# Reshaping a small binder for nicotinamide-nucleotide amidase

Let's begin on the surface of nicotinamide-nucleotide amidase, where helical stretches from near the two ends of the chain form a shared patch. Much of it is alanine, glycine, valine and leucine, with charged side chains close by. A 72-residue minibinder covers it with two helices.

Here is the target: MTAARSASVVLAALRGRGETLAVAESLTGGLVAGELTGVPGASAVFRGSVTAYATELKRDLLGVVPGLLRERGAVDAEVARQMADGARRVLGADWGIATTGVAGPEPQDGKPVGTVFVAVAGPGGVRKVTELRLNGSRSDIRRESVRGVLELLADSLAEGSPERPVGEPAGNARAQDTEHNGGT

And here is the starting binder: MMKIPVDALGDPELAAILRDLLEAQGPDASEDERELAARIAEVLARRHGIDARVILEKRGEDYRLRLEPRRR

The predicted pose of the binder on its target:
């Protein structure tokens, strides 16, 4: 799926849900926000973004735990997850997405070039992170990271509420209510 | 089973939302991309009280969104 198609799909879905989106970026440098704002009508859904390019800005702007950054560096699954949640909180959105990784030409934080983490935080306790192993130039890795985070968000928006065993505290049957076909 | 066109929902606002989602895919979307959009559309329909499978039907170069209400 192209980044442009993914951006169009996620914005249409979020508009239909009446929900908003915030973005945290590192290696992508604003390209995720750029892809989203390129879609007409994005302002109904997209609230804004934070480009926390310097490592300390992930702490200072997005609230990533300092000990985590000291011990694991910026290119880490939990850092990405906290960046997504931080963007969601700071910008007052229902959903947050984040990118952090190594675009090159040199490795970073003990990770090889092309290591990228993308994360989604959303309502109902949604917390997803995916490690991407990307190839190509710096430009290719950044572009593929934009695609990857938007696809992860689209995947998250495709998930219905799971049916839950009896007694689950978060058993929300409204999203699972069925209309029965009378075609017997 | 009966497939219902989205316009037959009697909810023009929901119908417009679901069509916008289909159109957001564009003409060159792969089968996997269209399937993902269909699953997103099912979630949207369910949030509006409609439990149905969403089926994308190709007619020439166009796609139409159809709803297949679930059986008990």
């Amino acid at each position: 799926m192209t980044a442009a198609r993914s951006a169009s799909v996620v914005l249409a879905a979020l508009r239909g849900r009446g929900e908003t989106l915030a973005v945290a970026e590192s290696l992508t440098g604003g390209l995720v926000a750029g892809e989203l704002t390129g879609v007409p009508g994005a302002s109904a859904v997209f609230r804004g973004s934070v480009t926390a390019y310097a490592t300390e800005l992930k702490r200072d702007l997005l609230g990533v735990v300092p000990g985590l950054l000291r011990e694991r560096g910026a290119v880490d699954a939990e850092v990405a997850r906290q960046m997504a949640d931080g963007a969601r909180r700071v910008l007052g959105a229902d959903w947050g997405i984040a990118t952090t990784g190594v675009a090159g030409p040199e490795p970073q934080d003990g990770k090889p070039v092309g290591t990228v983490f993308v994360a989604v935080a959303g309502p109902g306790g949604v917390r997803k992170v995916t490690e991407l192993r990307l190839n190509g130039s710096r430009s290719d890795i950044r572009r593929e990271s934009v695609r990857g985070v938007l696809e992860l968000l689209a995947d998250s928006l495709a998930e219905g509420s799971p049916e839950r065993p009896v007694g689950e505290p978060a058993g929300n049957a409204r999203a699972q209510d069925t209309e029965h076909n009378g075609g017997t | 089973m009966m497939k219902i066109p989205v316009d037959a929902l009697g909810d023009p606002e929901l119908a417009a939302i679901l069509r916008d989602l289909l159109e957001a895919q564009g003409p060159d979307a792969s089968e996997d991309e269209r399937e993902l959009a269909a699953r997103i559309a099912e979630v949207l329909a369910r949030r509006h009280g409609i439990d149905a499978r969403v089926i994308l039907e190709k007619r020439g170069e166009d796609y139409r969104l159809r709803l297949e209400p679930r059986r008990r």

Every structure and every change in binding we discuss is a computed prediction, not a measurement.

On the binder's first helix, I17, L21 and A24 lie along the target from G16 back to S8, and D20 pairs with target R15. On its second helix, L36, I40 and V43 cover target A154, L157 and A158. Salt bridges flank that stretch, joining binder E33 to target R5 and binder R47 to target E19.

We compare each variant with the reference, meaning the best design so far.

## R to F at position 39

R to F at position 39 in the binder is expected to lower affinity for the target sharply. R39, on the second helix, only grazes target A158, yet with phenylalanine the binder cannot be placed reliably. So slight a contact does not explain the loss. We keep arginine.

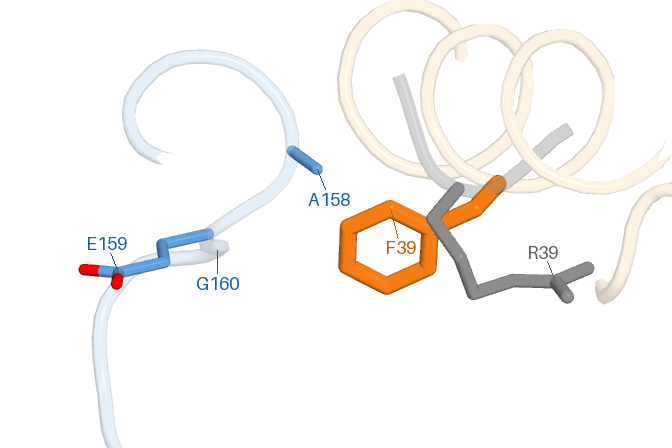
R to F at position 39, laid onto the earlier pose near target A158, E159 and G160, with the old side chain gray, the new one orange and target residues blue. The close-ups each come from a single predicted structure, whose polar contacts are dashed; the description keeps to bonds found in a majority of the models.

## A to V at position 37

Incorporating A to V at position 37 is predicted to boost affinity greatly. Alanine, on the second helix, has no lasting contact with the target, whereas valine rests against target V9. Its extra methyl groups probably fill a small hydrophobic gap. This variant becomes the reference.

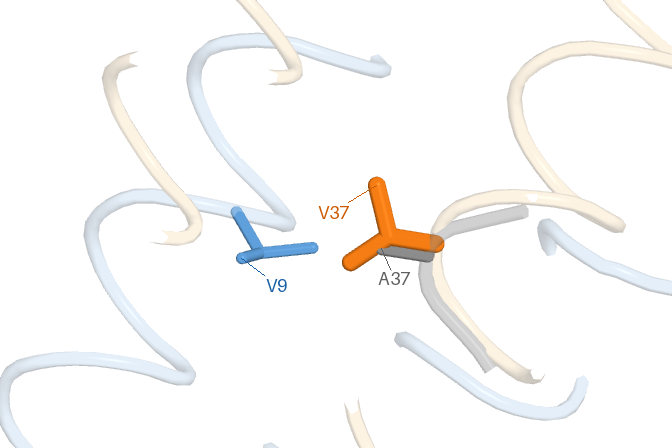
A to V at position 37, with target V9.

## E to L at position 33

With E to L at position 33, binding is expected to fall far below the reference. The glutamate, on the second helix, touches target M1, hydrogen-bonds to its backbone and forms a salt bridge with target R5. Leucine can supply neither polar interaction, which is likely why no dependable binding arrangement emerges. E33 stays.

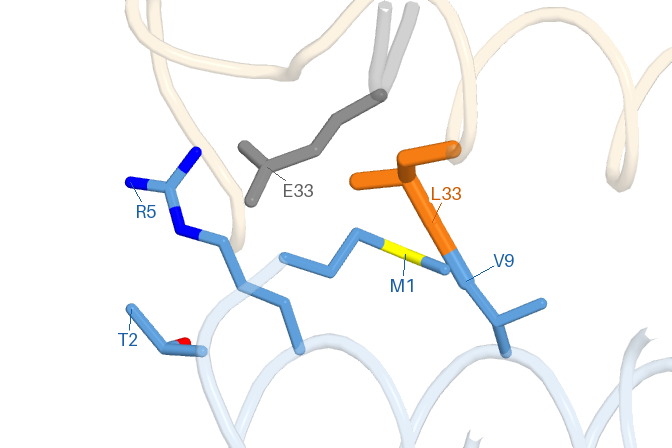
E to L at position 33, with target M1, T2, R5 and V9.

## V to I at position 37

Put simply, V to I at position 37 is predicted to make this binder stick much less tightly. Valine meets target V9, but with isoleucine the binder's placement becomes uncertain. Since alanine also fares worse, we can infer a narrow preference for size, with alanine too short and isoleucine too bulky. Valine stays.

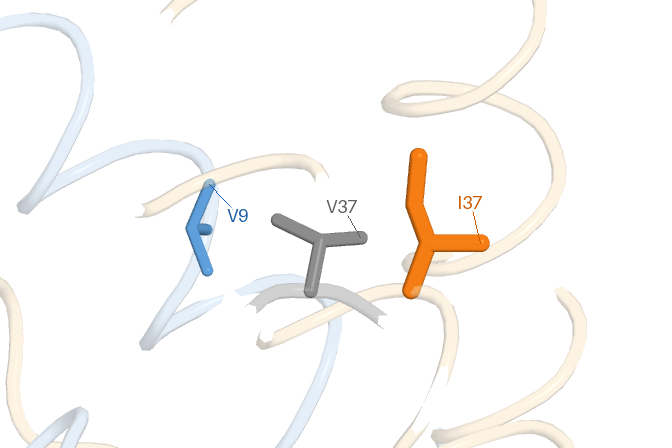
V to I at position 37, laid onto the earlier pose beside target V9.

## I to W at position 40

When I to W at position 40 is introduced, the modelled complex is far weaker. I40 sits midway along the second helix's binding face, against target A158, and the tryptophan variant finds no convincing fit. Its large double ring may hold the helices apart. We keep isoleucine.

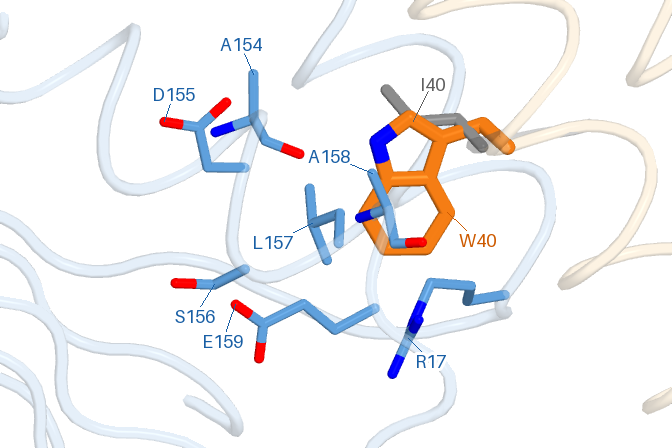
I to W at position 40, laid onto the earlier pose near target R17, A154, L157 and A158.

## R to V at position 64

In the prediction, R to V at position 64 renders the binder about as sticky as before. This position lies on the binder's second strand, where neither residue holds a contact with the target. The binder shifts on the target without apparent benefit, and R64 remains.

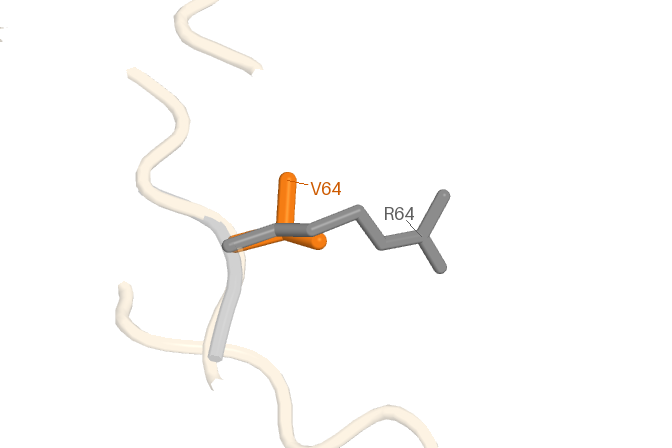
R to V at position 64, with the old binder laid onto the new pose and no target residue close enough to draw.

## V to W at position 43

V to W at position 43 is expected to leave affinity roughly intact. Valine, on the second helix, touches target A158. Tryptophan instead reaches target R17, S161 and P162 and hydrogen-bonds to the backbone of target E159.

As the binder shifts, its R46 gains a hydrogen bond to target S161. Its R47 meets target P162 and escapes the like charge of target R17, but loses the salt bridge to target E19. These gains and losses may cancel, and we keep valine.

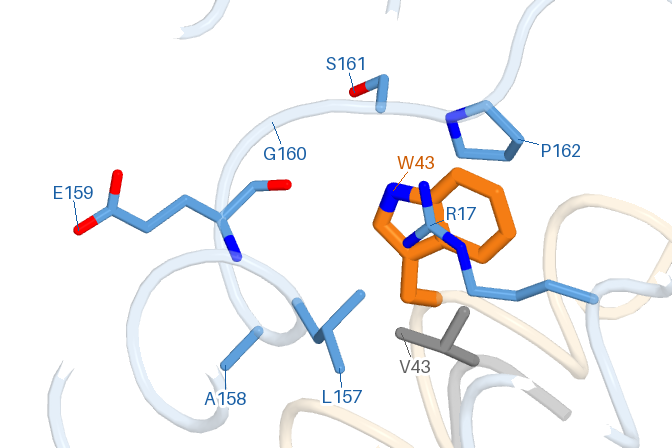
V to W at position 43, with target R17 and L157 through P162.

## L to G at position 9

Incorporating L to G at position 9 is not predicted to alter affinity appreciably. Neither residue in this binder loop engages the target steadily, so removing the side chain presumably costs the interface little, although the binder settles differently. The reference stands.

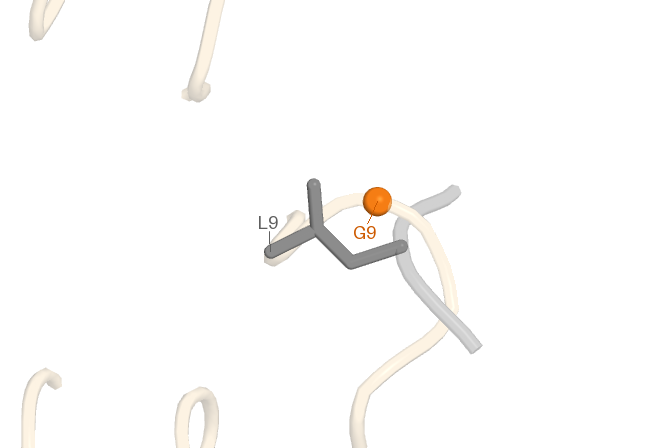
L to G at position 9, with the old binder laid onto the new pose and no target residue close enough to draw.

## R to D at position 47

Once we consider R to D at position 47, binding is expected to drop steeply relative to the reference. On the second helix, R47 lies against target R17 despite their like charges, hydrogen-bonds to its backbone and pairs with target E19. With aspartate, no trustworthy placement appears. It is probably too short to preserve those contacts, and target E19 may repel it. Arginine stays.

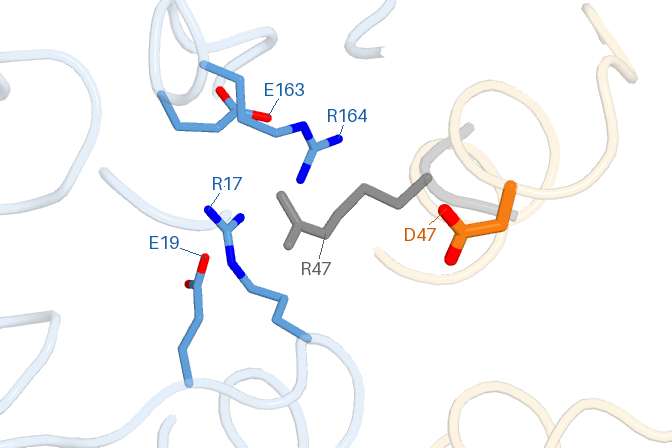
R to D at position 47, laid onto the earlier pose near target R17, E19, E163 and R164.

## I to K at position 40

In short, I to K at position 40 is predicted to loosen the binder's grip severely. Isoleucine offers target A158 a nonpolar partner, while the lysine variant has no well-defined position on the target. Burying a charge here is probably costly. Taken with tryptophan, this suggests a site for a medium-sized hydrophobic side chain, and I40 remains.

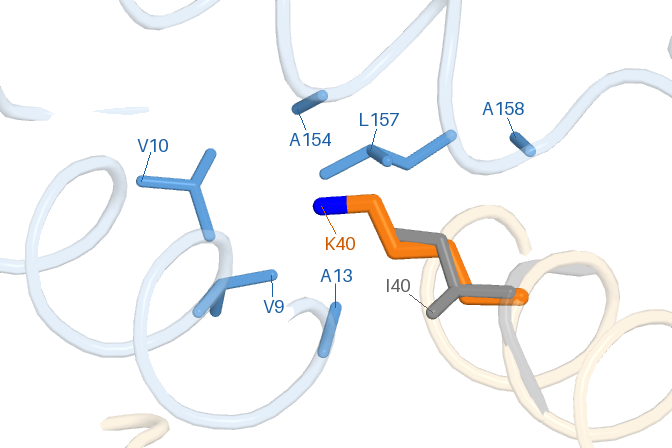
I to K at position 40, laid onto the earlier pose near target V9, A13, L157 and A158.

## Q to M at position 25

When Q to M at position 25 is introduced, the computed complex is tighter. This first-helix position makes a backbone hydrogen bond to target R5 both before and after, so the contacts do not explain the gain. Methionine's lower polarity might suit nearby target V9, but that is conjecture. The new reference carries both M25 and V37.

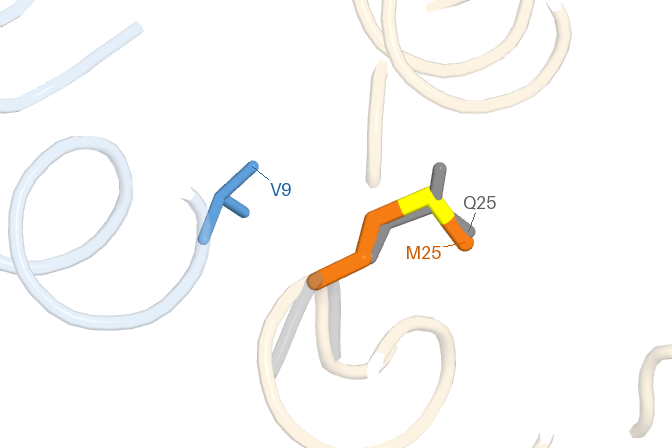
Q to M at position 25, with target V9.

## A to L at position 24

As modelled, A to L at position 24 renders the binder less sticky toward the target. Like alanine, leucine on the first helix touches target S8 and V9, and it adds a backbone hydrogen bond to target R5. Binder L21 also gains contact with target V9 and A12, and binder M25 trades its hydrogen bond to target R5 for packing.

However, binder V37 loses target V9, and binder R47 loses its hydrogen bond to target R17. The extra bulk seems to disturb more valuable contacts than it creates. We keep alanine.

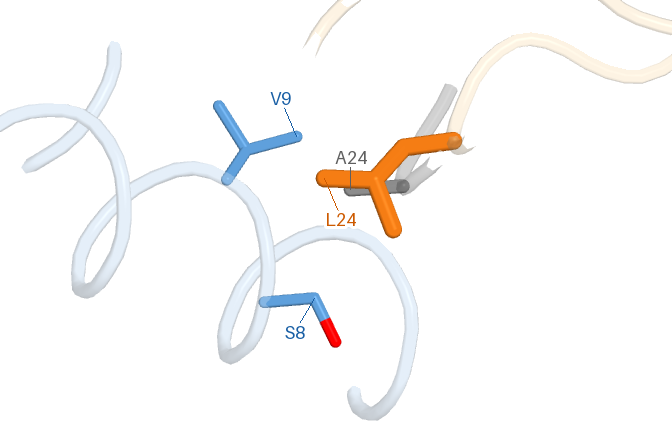
A to L at position 24, with the old binder laid onto the new pose beside target S8 and V9.

## E to R at position 35

E to R at position 35 is expected to leave affinity about where it is. Although this position is on the second helix, neither side chain stays in touch with the target, which likely explains why reversing the charge matters so little. E35 remains.

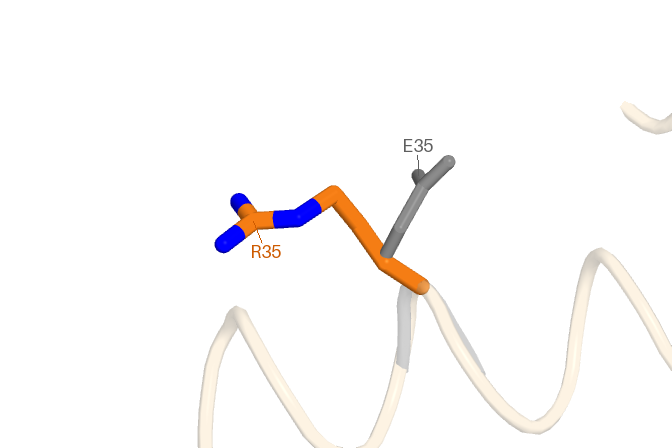
E to R at position 35, with the old binder laid onto the new pose and no target residue close enough to draw.

## A to P at position 29

Incorporating A to P at position 29 makes little difference to predicted affinity. In the loop between the binder's helices, both residues merely brush target R5. The loop apparently accommodates proline's restricted backbone without profiting from it, and we keep alanine.

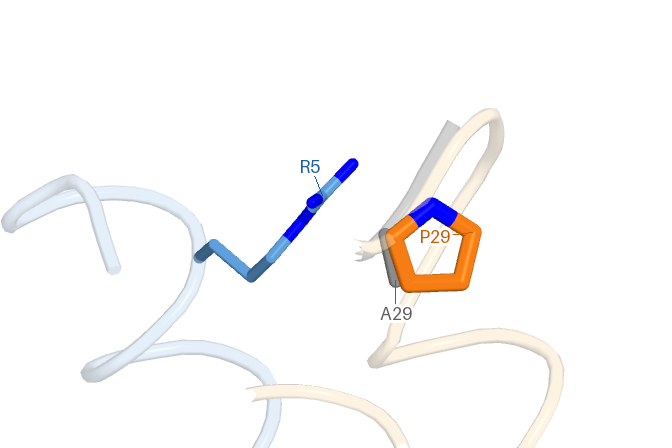
A to P at position 29, with target R5.

## I to Q at position 17

With I to Q at position 17, binding is expected to stay about level with the reference. Isoleucine, on the first helix, lies over target G16. Glutamine preserves that contact and adds a hydrogen bond to the glycine's backbone, which may simply replace one made with water. I17 stays.

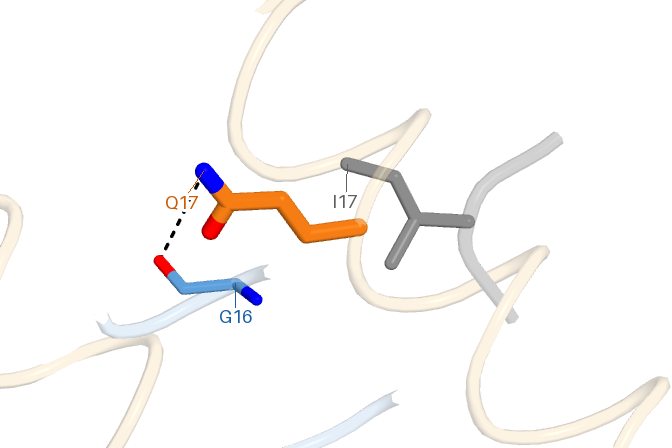
I to Q at position 17, with target G16.

## I to Y at position 17

Put simply, I to Y at position 17 is predicted to let the binder stick much as before. Tyrosine covers target R15 as well as G16, and binder H48 gains a hydrogen bond to the backbone of target G16. The position appears tolerant of quite different side chains, and the reference is unchanged.

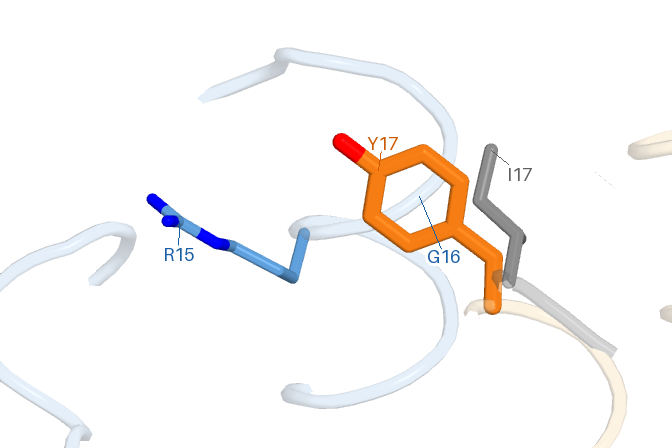
I to Y at position 17, with target R15 and G16.

## What this target wants from a binder

The best design combines two substitutions, A to V at position 37 and Q to M at position 25. It is predicted to bind far better than the starting design, and its interface is modelled with confidence.

Here is its sequence: MMKIPVDALGDPELAAILRDLLEAMGPDASEDERELVARIAEVLARRHGIDARVILEKRGEDYRLRLEPRRR

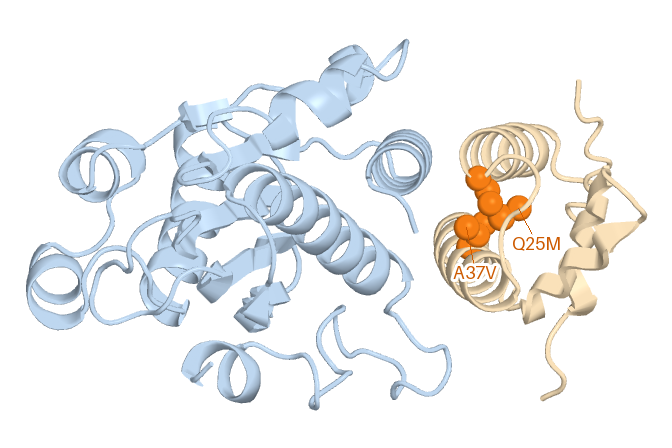
The whole final complex, with the target pale blue, the binder pale orange and the substituted side chains, M25 and V37, as orange spheres.

The predictions favor a closely fitted hydrophobic center on the binder's second helix, with valine at 37 against target V9 and isoleucine at 40 against target L157 and A158. On either side they favor complementary charges: glutamate at 33 for target R5 and arginine at 47 for target E19. On the first helix, they prefer a small alanine at 24 and, for less clear reasons, methionine at 25.

They argue against extra bulk at binder positions 24, 37 and 40, and against leucine at 33, phenylalanine at 39, lysine at 40 and aspartate at 47. Positions 17 and 43 accept other side chains, but the added contacts bring no clear predicted gain. On this surface, the predictions favor matching size at the center while preserving the salt bridges on either side.